Antibody design against a bacterial molybdopterin synthase sulfur carrier subunit

The binder covers a surface of the bacterial molybdopterin synthase sulfur carrier subunit made of exposed beta strands, the loops beside them and a C-terminal tail that ends in two glycines. It is an antibody Fv, the paired variable domains of a heavy and a light chain. Every structure and every effect on binding described here comes from a prediction model's assessment of the interface, and none is measured.

Target sequence: MHVTVRLFARLRELTGAAELTRELPDGATVGAAWESLARDFPSLTAYTASVSCAVNEEYSRPSHRLEDGDEIAFLPPVSGG

Starting antibody: VH: QVQLVQSGAEVKKPGSSVKVSCKASGGIDGRDPISWVRQAPGQGLEWMGWIIPILGKTNYAQKFQGRVIITADESSNTAYMELNSLKSEDTAVYYCAKDEYLYMGFGGDIGNLGMDIWGQGTMVTVSS VL: DIVLTQTPLSLPVSLGDQASISCRSSQSLLDSDGDTYLHWYLQKPGQSPKLLIYKVSNRASGVPDRFSGSGSGTDFTLKISRVEAEDLGVYFCSQDGQSRPITFGAGTKLELK

Co-folded model of the target and the binder:
Amino acid sequence: MHVTVRLFARLRELTGAAELTRELPDGATVGAAWESLARDFPSLTAYTASVSCAVNEEYSRPSHRLEDGDEIAFLPPVSGG
Amino acid sequence: QVQLVQSGAEVKKPGSSVKVSCKASGGIDGRDPISWVRQAPGQGLEWMGWIIPILGKTNYAQKFQGRVIITADESSNTAYMELNSLKSEDTAVYYCAKDEYLYMGFGGDIGNLGMDIWGQGTMVTVSS
Amino acid sequence: DIVLTQTPLSLPVSLGDQASISCRSSQSLLDSDGDTYLHWYLQKPGQSPKLLIYKVSNRASGVPDRFSGSGSGTDFTLKISRVEAEDLGVYFCSQDGQSRPITFGAGTKLELK
């Protein structure tokens, strides 16, 4: 299946992309999508414990199962000050 | 110390609009929703909507759908609530409040923890 | 929308009394994630509301242990073991789980006899 990954703030900087298309096995979870991305961009690994995820603009858990055409947002901690 | 500081009191005529600002000081996480809640004099609390600043995603209470616009400017750590077509029953104190939201990560099984930081409130009076 | 019904609407007390406030929801507040997003706020006269209890029974930072929350499903209770003067004000329950919109109870005024 194919999903769109949106990357924000520092994650966008570390990957050089605001949006990526990823191919994943059918039935893959949001967590599996993150792990696949971190394999291609090892600098993301430092954010694993703190990143938030949303699927189709709704916050979701890493265990959430993805469907073809889903949009995933990965959101790192953001300091206001 | 995170604080939410709101713009000052306003007096408006029926049919006009009001835009209230809510500036966050300190380390606000843009993933946390900013809600707007109002309280008419002597009445209870009424949720109007929220915004998730980093996403720009809004959610409005049905009662206010079409009249309220909530926005955020992450560069200035400021959220805004605009209420249009004002009526006398819109006379209230308007609060902004920050919620804590679910995070991905080990040990981060945290859902909505309630609105833990509130602004000081902004009185909006609608009268002829 | 989920309706929260608080009882009583007014609760006259003497200092040192135990106080108990009920919040009943129009439907179960048990979320699909296994948590219950029922919160309690205290609004003292002339002040903004302050979070008191989150997720049924967890005290917010700085909240004294004389406050306790309990309940499940549709029925929830806030208890104050020994009322102090600083506890006077209006108590609101709220729900804000994954379901939107957020709603509040009408409030319970805790006041001196």
């Amino acid at each position: 299946m194919h999903v769109t990954v949106r990357l924000f703030a520092r994650l966008r900087e570390l990957t050089g992309a605001a949006e990526l298309t990823r191919e994943l096995p059918d039935g893959a979870t949001v967590g599996a999508a993150w792990e696949s991305l971190a394999r291609d961009f090892p600098s993301l690994t430092a954010y694993t414990a703190s990143v938030s995820c949303a699927v189709n603009e709704e916050y979701s858990r890493p265990s959430h199962r993805l469907e073809d055409g889903d949009e995933i947002a990965f959101l790192p901690p953001v300091s206001g000050g | 110390q995170v604080q939410l500081v709101q713009s000052g009191a306003e007096v408006k005529k029926p049919g006009s609009s009001v835009k209230v600002s809510c500036k966050a000081s300190g380390g606000i996480d843009g993933r946390d929703p900013i809600s707007w809640v109002r309280q008419a004099p002597g009445q209870g609390l009424e949720w109007m909507g929220w915004i998730i600043p980093i996403l720009g995603k809004t959610n409005y209470a049905q009662k206010f759908q079409g009249r309220v616009i909530i926005t955020a400017d992450e560069s200035s750590n400021t959220a805004y609530m605009e209420l249009n077509s004002l009526k006398s029953e819109d006379t209230a104190v308007y609060y902004c409040a920050k919620d804590e939201y679910l995070y991905m990560g080990f040990g981060g099984d945290i859902g909505n923890l309630g609105m833990d930081i509130w602004g000081q409130g902004t009185m909006v009076t609608v009268s002829s | 929308d989920i309706v929260l019904t608080q009882t009583p609407l007014s609760l006259p007390v003497s200092l040192g009394d135990q106080a108990s406030i009920s919040c009943r929801s129009s439907q179960s507040l048990l979320d699909s994630d296994g948590d219950t997003y029922l919160h309690w706020y205290l609004q003292k006269p002339g002040q903004s509301p302050k979070l008191l209890i989150y997720k049924v029974s967890n005290r917010a930072s700085g909240v004294p242990d004389r406050f306790s929350g309990s309940g499940s499903g549709t029925d929830f209770t806030l208890k104050i073991s020994r009322v102090e003067a600083e506890d006077l004000g209006v108590y609101f329950c709220s729900q804000d789980g994954q379901s939107r919109p957020i709603t509040f109870g009408a409030g319970t005024k805790l006041e001196l006899k």

Numbering runs sequentially along each chain, without a standard antibody scheme. Antibody residues are marked heavy-chain or light-chain, and unmarked residues belong to the target. Each mutant is made from the best design so far, called the incumbent, and compared with it.

1. The first mutant is heavy-chain G27→H/D109→E. The glycine, in CDR-H1, only grazes G81 at the tip of the tail, while the aspartate, in CDR-H3, forms a salt bridge with R61. Predicted binding is essentially unchanged, and the starting design remains the incumbent. The histidine lies against V78, S79 and G80, but the longer glutamate finds no lasting partner. A gain and a loss may cancel, or both may be minor.

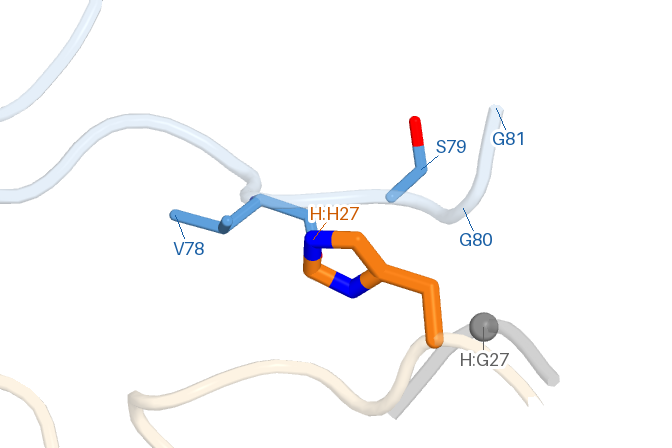
Heavy-chain G27→H beside target V78, S79, G80 and G81, with the earlier binder overlaid on the new pose, the old residue in gray, the new one in orange and the target in blue. Each close-up shows one of several predicted models, with close polar atoms joined by dashes; the text counts only contacts that most of the models share.

2. In heavy-chain G26→N/L102→S, the CDR-H1 glycine being replaced brushes G80 and G81, and the CDR-H3 leucine has no consistent contact with the target. The mutant ranks about level with the incumbent, which stays. Neither new side chain engages the target, which probably explains why the change matters so little.

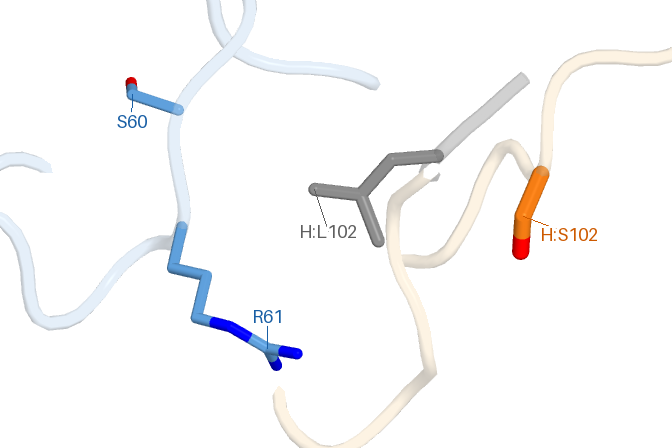
Heavy-chain L102→S, with target S60 and R61.

3. Heavy-chain I52→F changes a CDR-H2 residue that rests against the ring of Y59. The predicted effect is strongly negative, and the replacement is dropped. The model cannot place this mutant on the target with confidence, so there are no new contacts to read. Both side chains are hydrophobic, which suggests a problem of shape: a rigid phenyl ring may not fit where isoleucine does.

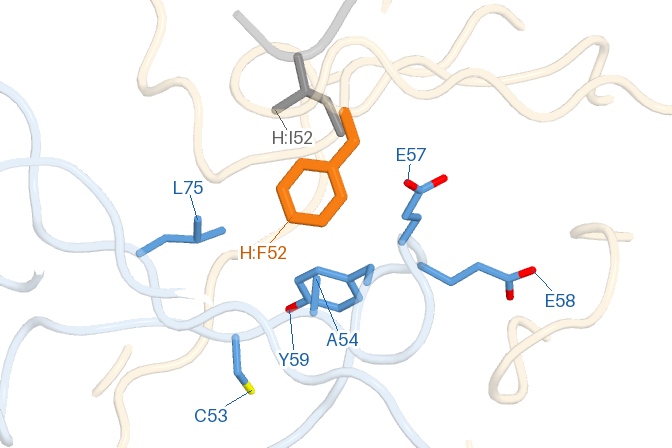
Heavy-chain I52→F among target C53, A54, E57, E58, Y59 and L75.

4. Heavy-chain K57→L is paired with light-chain D33→W. The lysine, in CDR-H2, is only just in reach of E57; the aspartate, in CDR-L1, lies against R61 and makes a salt bridge with it. The pair is computed to be unfavorable and is not kept. No reliable pose emerges. Each replacement removes a charge near an opposite charge on the target, but this mutant cannot show whether one or both are responsible.

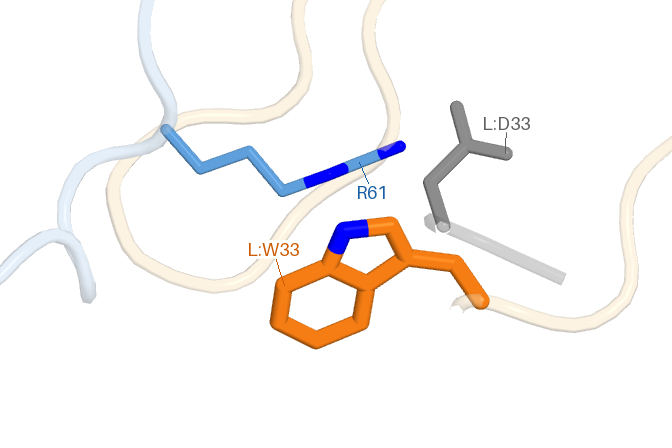
Light-chain D33→W near target R61, with the mutant overlaid on the earlier design's pose.

5. Heavy-chain G30→L adds a side chain at a CDR-H1 position that hardly reaches V78. Predicted binding is stronger, and this mutant becomes the incumbent. The leucine packs against V78 and G80, and its backbone hydrogen-bonds to that of V78. Heavy-chain N77, in the framework, also gains a hydrogen bond to the G81 backbone. As the only replacement, leucine earns the credit, probably because it covers the exposed valine and helps hold a flexible tail in place.

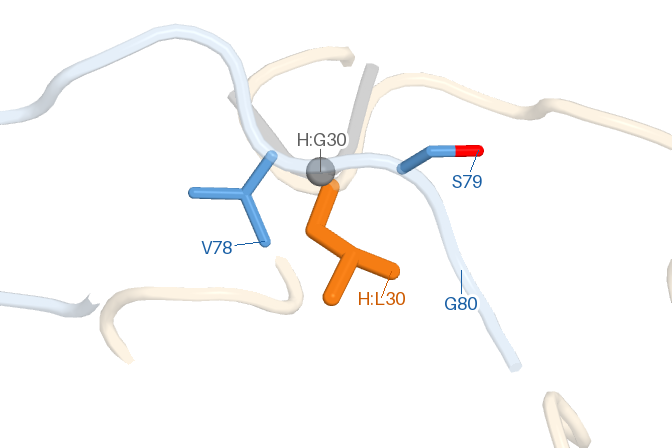
Heavy-chain G30→L alongside target V78, S79 and G80.

6. Next comes heavy-chain I54→L/Y103→H. The CDR-H2 isoleucine sits on a hydrophobic patch formed by F8, L75 and V78, and the CDR-H3 tyrosine leans on S52 and Y59. The mutant is superior by the score, so both replacements are carried forward. Leucine covers the same patch, histidine makes a hydrogen bond to S52, and light-chain S99 picks up one to E58. A compact polar ring may suit the serine hydroxyl, and leucine's branching may fit the patch more closely, but their contributions cannot be separated.

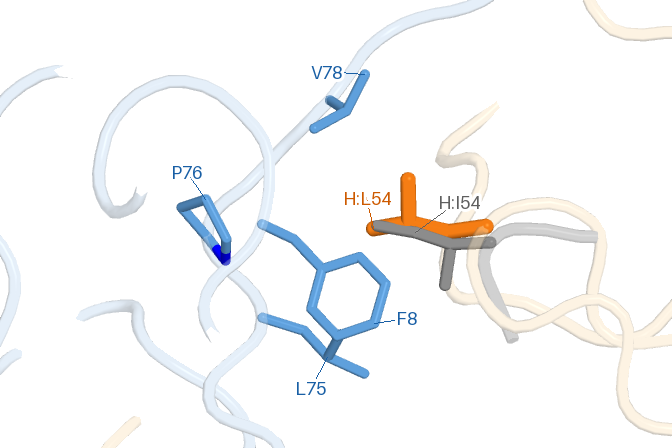
Heavy-chain I54→L with target F8, L75, P76 and V78.

7. Heavy-chain L55→Y/K57→N alters two CDR-H2 residues. The leucine contacts F8 and L75, and in the current incumbent the lysine touches E57 and forms a salt bridge with it. This mutant ranks better and takes over as incumbent. Tyrosine keeps the leucine's contacts, extends to E57 and A73, and hydrogen-bonds to E71. Asparagine stays against E57 and bonds to its backbone. At E58, a salt bridge from light-chain R100 replaces the hydrogen bond from light-chain S99. Tyrosine seems well matched to a hydrophobic patch with an acidic rim, although the gain belongs to the pair.

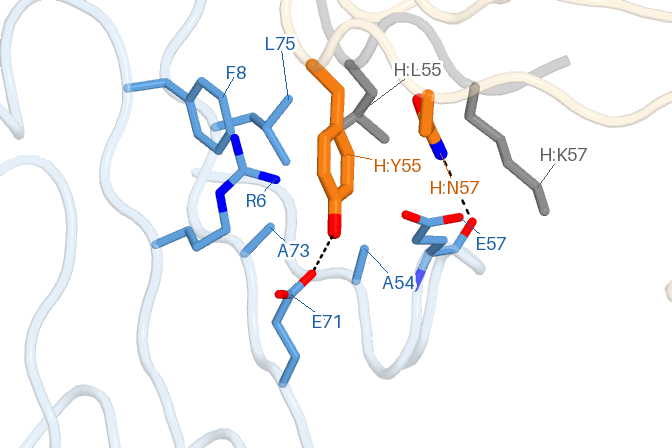
Heavy-chain L55→Y/K57→N facing target R6, F8, E57, E71, A73 and L75.

8. Heavy-chain L54→I is combined with light-chain R100→K. The leucine lies on F8, L75 and V78, and the arginine, in CDR-L3, pairs with E58. Predicted binding is weaker, so the incumbent stands. Isoleucine touches the same residues, whereas lysine makes no persistent contact. The lost salt bridge is the visible difference, and lysine may lack the reach and hydrogen-bonding geometry of arginine. A subtler cost from the isoleucine is also possible.

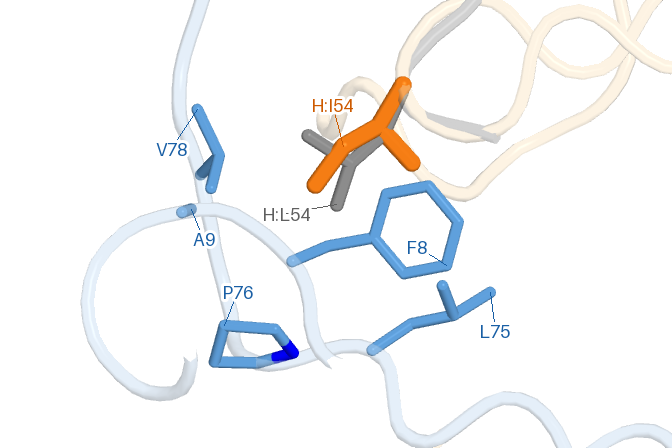
Heavy-chain L54→I with target F8, A9, L75, P76 and V78.

9. The mutant heavy-chain R31→T/N57→K involves CDR-H1 and CDR-H2. The arginine hydrogen-bonds to S52 and to the backbones of S50 and L75, uses its own backbone to bond to Y59, and lies along L75, P76 and P77. The asparagine holds the E57 backbone. The result is far inferior by the score and is discarded. The model finds no convincing binding arrangement. Earlier incumbents dock with lysine at heavy-chain 57, so the likelier cause is the loss of arginine, whose network a short threonine could hardly span.

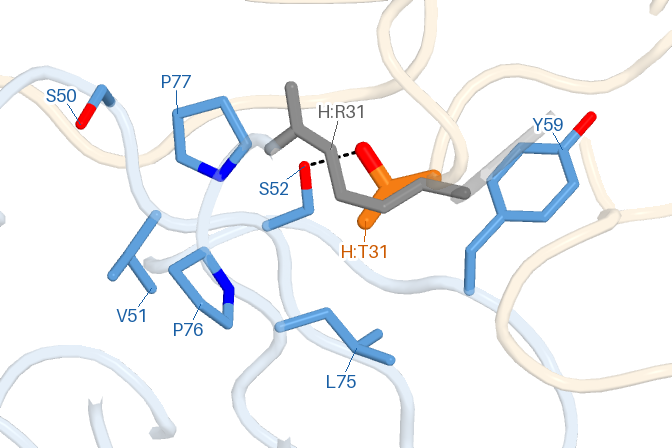
Heavy-chain R31→T near target S50, S52, Y59, L75, P76 and P77.

10. Heavy-chain I110→F accompanies light-chain D33→W. The isoleucine, in CDR-H3, touches Y59, and the aspartate still packs against R61 and pairs with its charge. The predicted effect is positive, and both replacements enter the incumbent. Phenylalanine stays on Y59, tryptophan lies against R61, and light-chain Y37 gains a hydrogen bond to that arginine. The salt bridges to R61 from light-chain 33 and heavy-chain D109 disappear, as does packing of heavy-chain H103 on Y59 and heavy-chain F106 on T48. Aromatic rings can pack well against both tyrosine and arginine, which may outweigh these losses. The same tryptophan appears in mutant 4, so either its partner there carries the penalty or its effect depends on the surrounding residues.

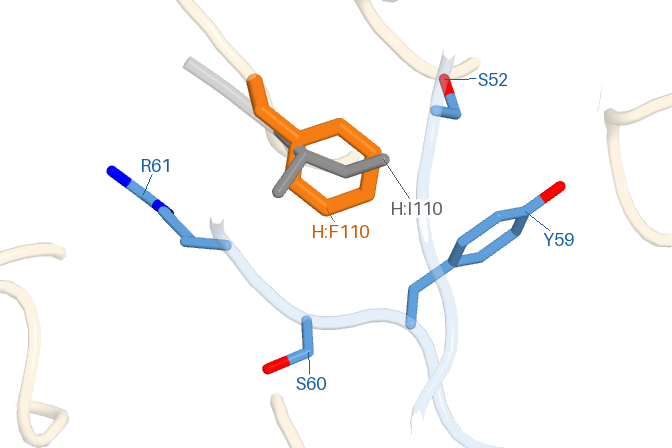
Heavy-chain I110→F with target S52, Y59, S60 and R61.

11. Heavy-chain L54→I/Y55→L restores two starting residues. The leucine being replaced covers F8, L75 and V78; the tyrosine spreads over R6, F8, E57, A73 and L75 and bonds to E71. The mutant ranks much worse, and the incumbent is retained. Isoleucine preserves the contacts at heavy-chain 54, but leucine at heavy-chain 55 reaches only F8 and L75. The bridge from light-chain R100 to E58 also goes. Losing the tyrosine's reach is a plausible main cause, though both mutants that restore the isoleucine lose that bridge too.

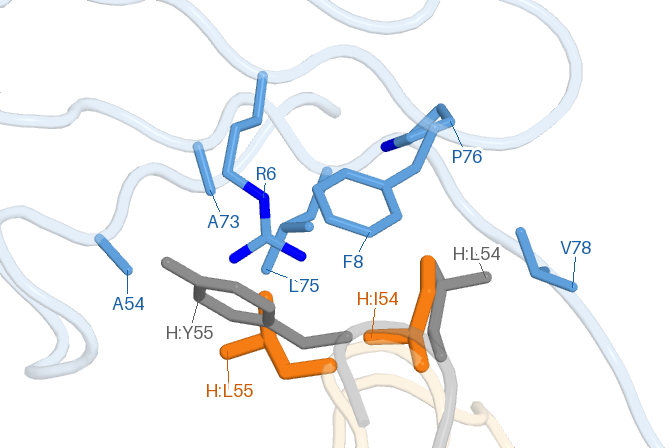
Heavy-chain L54→I/Y55→L over target R6, F8, A73, L75 and V78.

12. Heavy-chain L54→R/F110→S replaces the leucine on F8, L75 and V78 and the phenylalanine on Y59. It is computed to be highly unfavorable and is set aside. No trustworthy pose is available. Arginine would bring a charge onto a nonpolar patch, and serine would leave part of Y59 uncovered; either could account for the result.

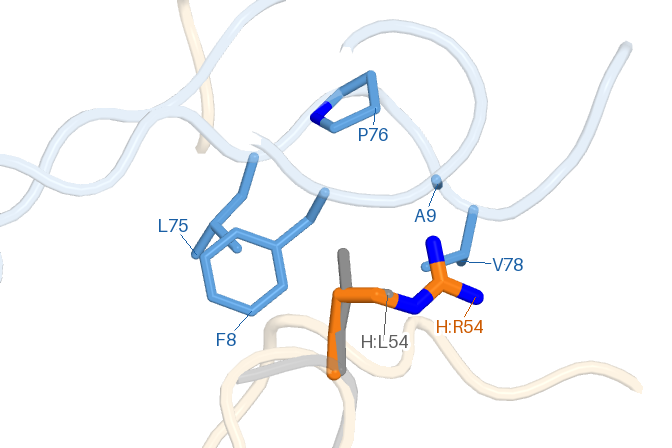
Heavy-chain L54→R near target F8, A9, L75, P76 and V78.

13. Heavy-chain H103→F is made together with light-chain D35→G. The histidine hydrogen-bonds to S52, and the CDR-L1 aspartate forms a salt bridge with R61. Predicted binding is much weaker, leaving the incumbent in place. Phenylalanine packs against S52 and Y59 but cannot make the hydrogen bond, and glycine loses touch with the target. Light-chain Y37 releases R61, heavy-chain F106 shifts from C53 and F74 toward T48, and heavy-chain F110 gains S60. The added packing apparently does not compensate for what is lost, though the cost cannot be assigned to either replacement.

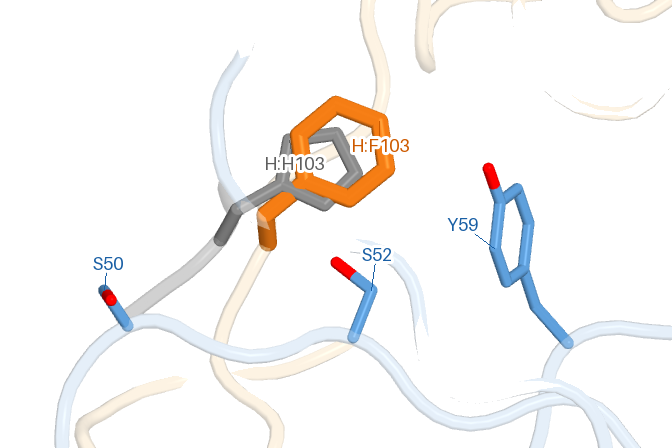
Heavy-chain H103→F beside target S50, S52 and Y59.

14. In heavy-chain Y55→L/G105→T, the outgoing tyrosine spans the patch around F8 and bonds to E71, while the CDR-H3 glycine skims the stretch from T48 to V51. The predicted effect is large and negative, and neither replacement is kept. Leucine again contacts only F8 and L75. Threonine touches A49 and heavy-chain F110 reaches S60, but heavy-chain F106 loses its backbone bond to T48 and its packing against C53 and F74. As in mutant 11, the missing tyrosine is a suspect, and replacing the glycine may also disturb the shape of CDR-H3.

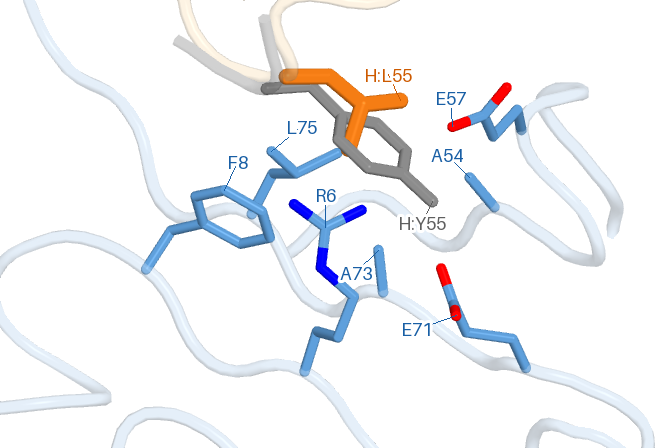
Heavy-chain Y55→L with target R6, F8, E57, E71, A73 and L75.

15. Heavy-chain F106→T changes a CDR-H3 residue whose ring nestles among G31, W34, V51, C53, P62 and F74, and whose backbone bonds to that of T48. The mutant is inferior by the score and is not adopted. Threonine keeps the backbone bond but packs only against W34 and T48, while heavy-chain H103 regains Y59. This single replacement shows that the side chain matters, most likely because the ring fills a largely hydrophobic pocket.

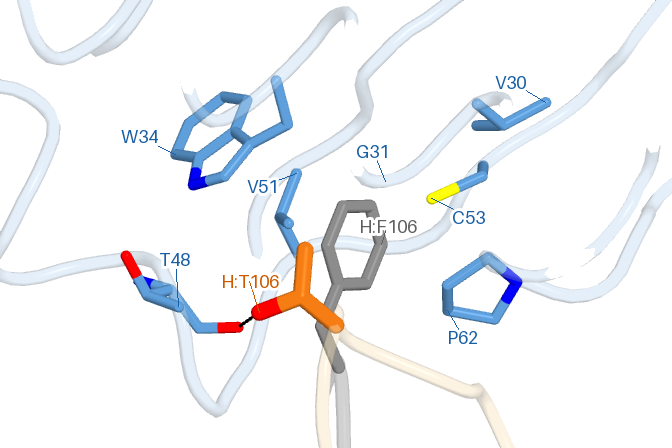
Heavy-chain F106→T among target G31, W34, T48, V51, C53 and P62.

16. Heavy-chain G27→Y/I52→L replaces a glycine in faint contact with S79, G80 and G81 and the isoleucine on Y59. It ranks far worse, so the incumbent is unchanged. Tyrosine meets S79 and leucine still meets Y59, while heavy-chain I28 gains packing against G80 and heavy-chain H103 against Y59. These contacts do not explain the drop. Mutants 1 and 3 suggest that heavy-chain 52 is the more sensitive position, but an effect of the tyrosine cannot be excluded.

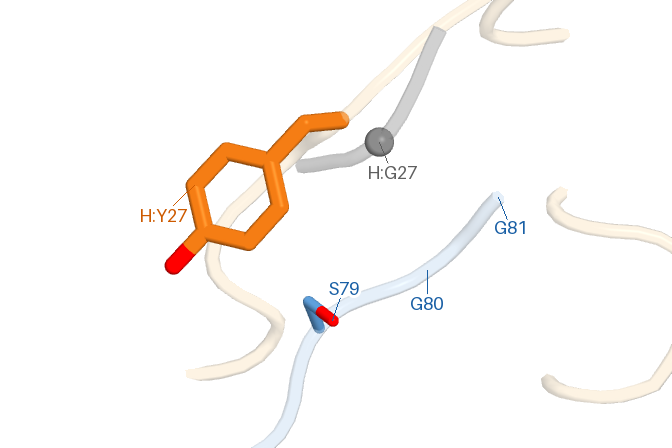
Heavy-chain G27→Y next to target S79, G80 and G81.

17. Heavy-chain Y101→S shortens a CDR-H3 side chain that rests against Y59. This is computed to be very unfavorable, and the tyrosine stays. The model no longer settles on a dependable pose. The ring appears to be needed, whether to enclose Y59, to support the shape of CDR-H3, or both.

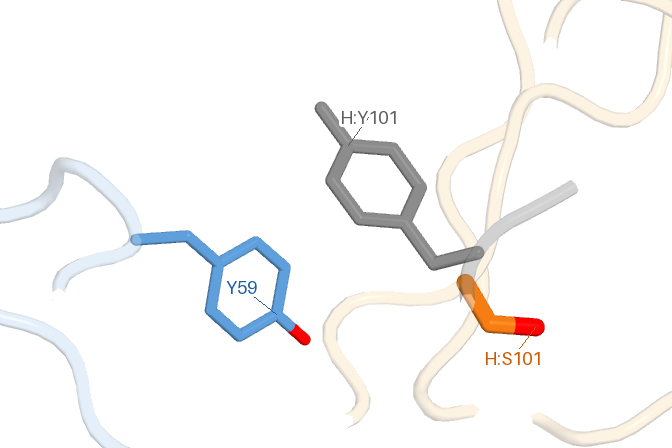
Heavy-chain Y101→S near target Y59, with the mutant overlaid on the earlier design's pose.

18. Heavy-chain G27→I is a single replacement of the glycine that grazes S79, G80 and G81. The predicted effect is neutral, and the incumbent stays. Isoleucine makes the same marginal contacts, although heavy-chain H103 gains packing against Y59 and heavy-chain F106 against S52. The position probably lies too near the edge of the interface for this side chain to add much.

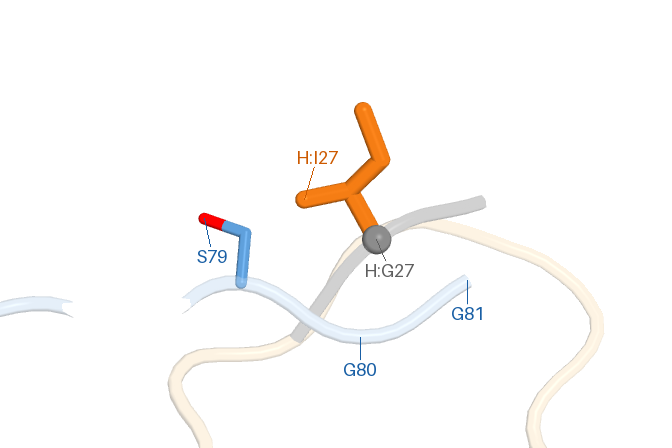
Heavy-chain G27→I next to target S79, G80 and G81.

The best design overall is mutant 10, which carries heavy-chain G30→L/I54→L/L55→Y/K57→N/Y103→H/I110→F and light-chain D33→W. It ranks far better than the starting antibody, and its interface is predicted with confidence.

Final antibody: VH: QVQLVQSGAEVKKPGSSVKVSCKASGGIDLRDPISWVRQAPGQGLEWMGWIIPLYGNTNYAQKFQGRVIITADESSNTAYMELNSLKSEDTAVYYCAKDEYLHMGFGGDFGNLGMDIWGQGTMVTVSS VL: DIVLTQTPLSLPVSLGDQASISCRSSQSLLDSWGDTYLHWYLQKPGQSPKLLIYKVSNRASGVPDRFSGSGSGTDFTLKISRVEAEDLGVYFCSQDGQSRPITFGAGTKLELK

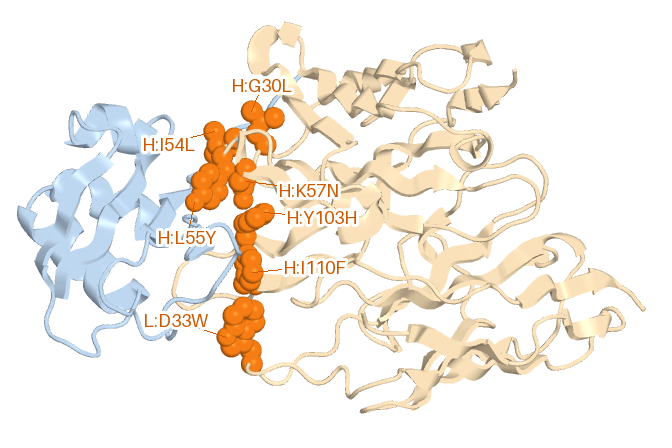
The whole final complex, with the target in pale blue, the binder in pale orange and the side chains that differ from the start as orange spheres.

The predictions favor a binder that covers this target's nonpolar surfaces closely. Single replacements give the clearest guidance: leucine at heavy-chain 30 to hold the tail at V78, isoleucine at heavy-chain 52 and tyrosine at heavy-chain 101 against Y59, and phenylalanine at heavy-chain 106 in the pocket by W34 and F74.

Paired replacements, with less certainty, favor leucine at heavy-chain 54 on F8 and L75, tyrosine at heavy-chain 55 reaching E71, and aromatic rings at heavy-chain 110 on Y59 and light-chain 33 on R61. The preferred polar partners are heavy-chain R31 for the S50 and L75 backbones, heavy-chain H103 for S52, heavy-chain N57 for the E57 backbone, light-chain R100 for E58, and light-chain D35 and Y37 for R61.

The predictions argue against a ring at heavy-chain 52 and small polar residues at heavy-chain 101 or 106. More tentatively, they discourage shortening heavy-chain R31 or Y55, putting a charge on the F8 patch, and adding a side chain at heavy-chain G105. Heavy-chain 26, 27 and 102 offer no predicted gain with the residues tried.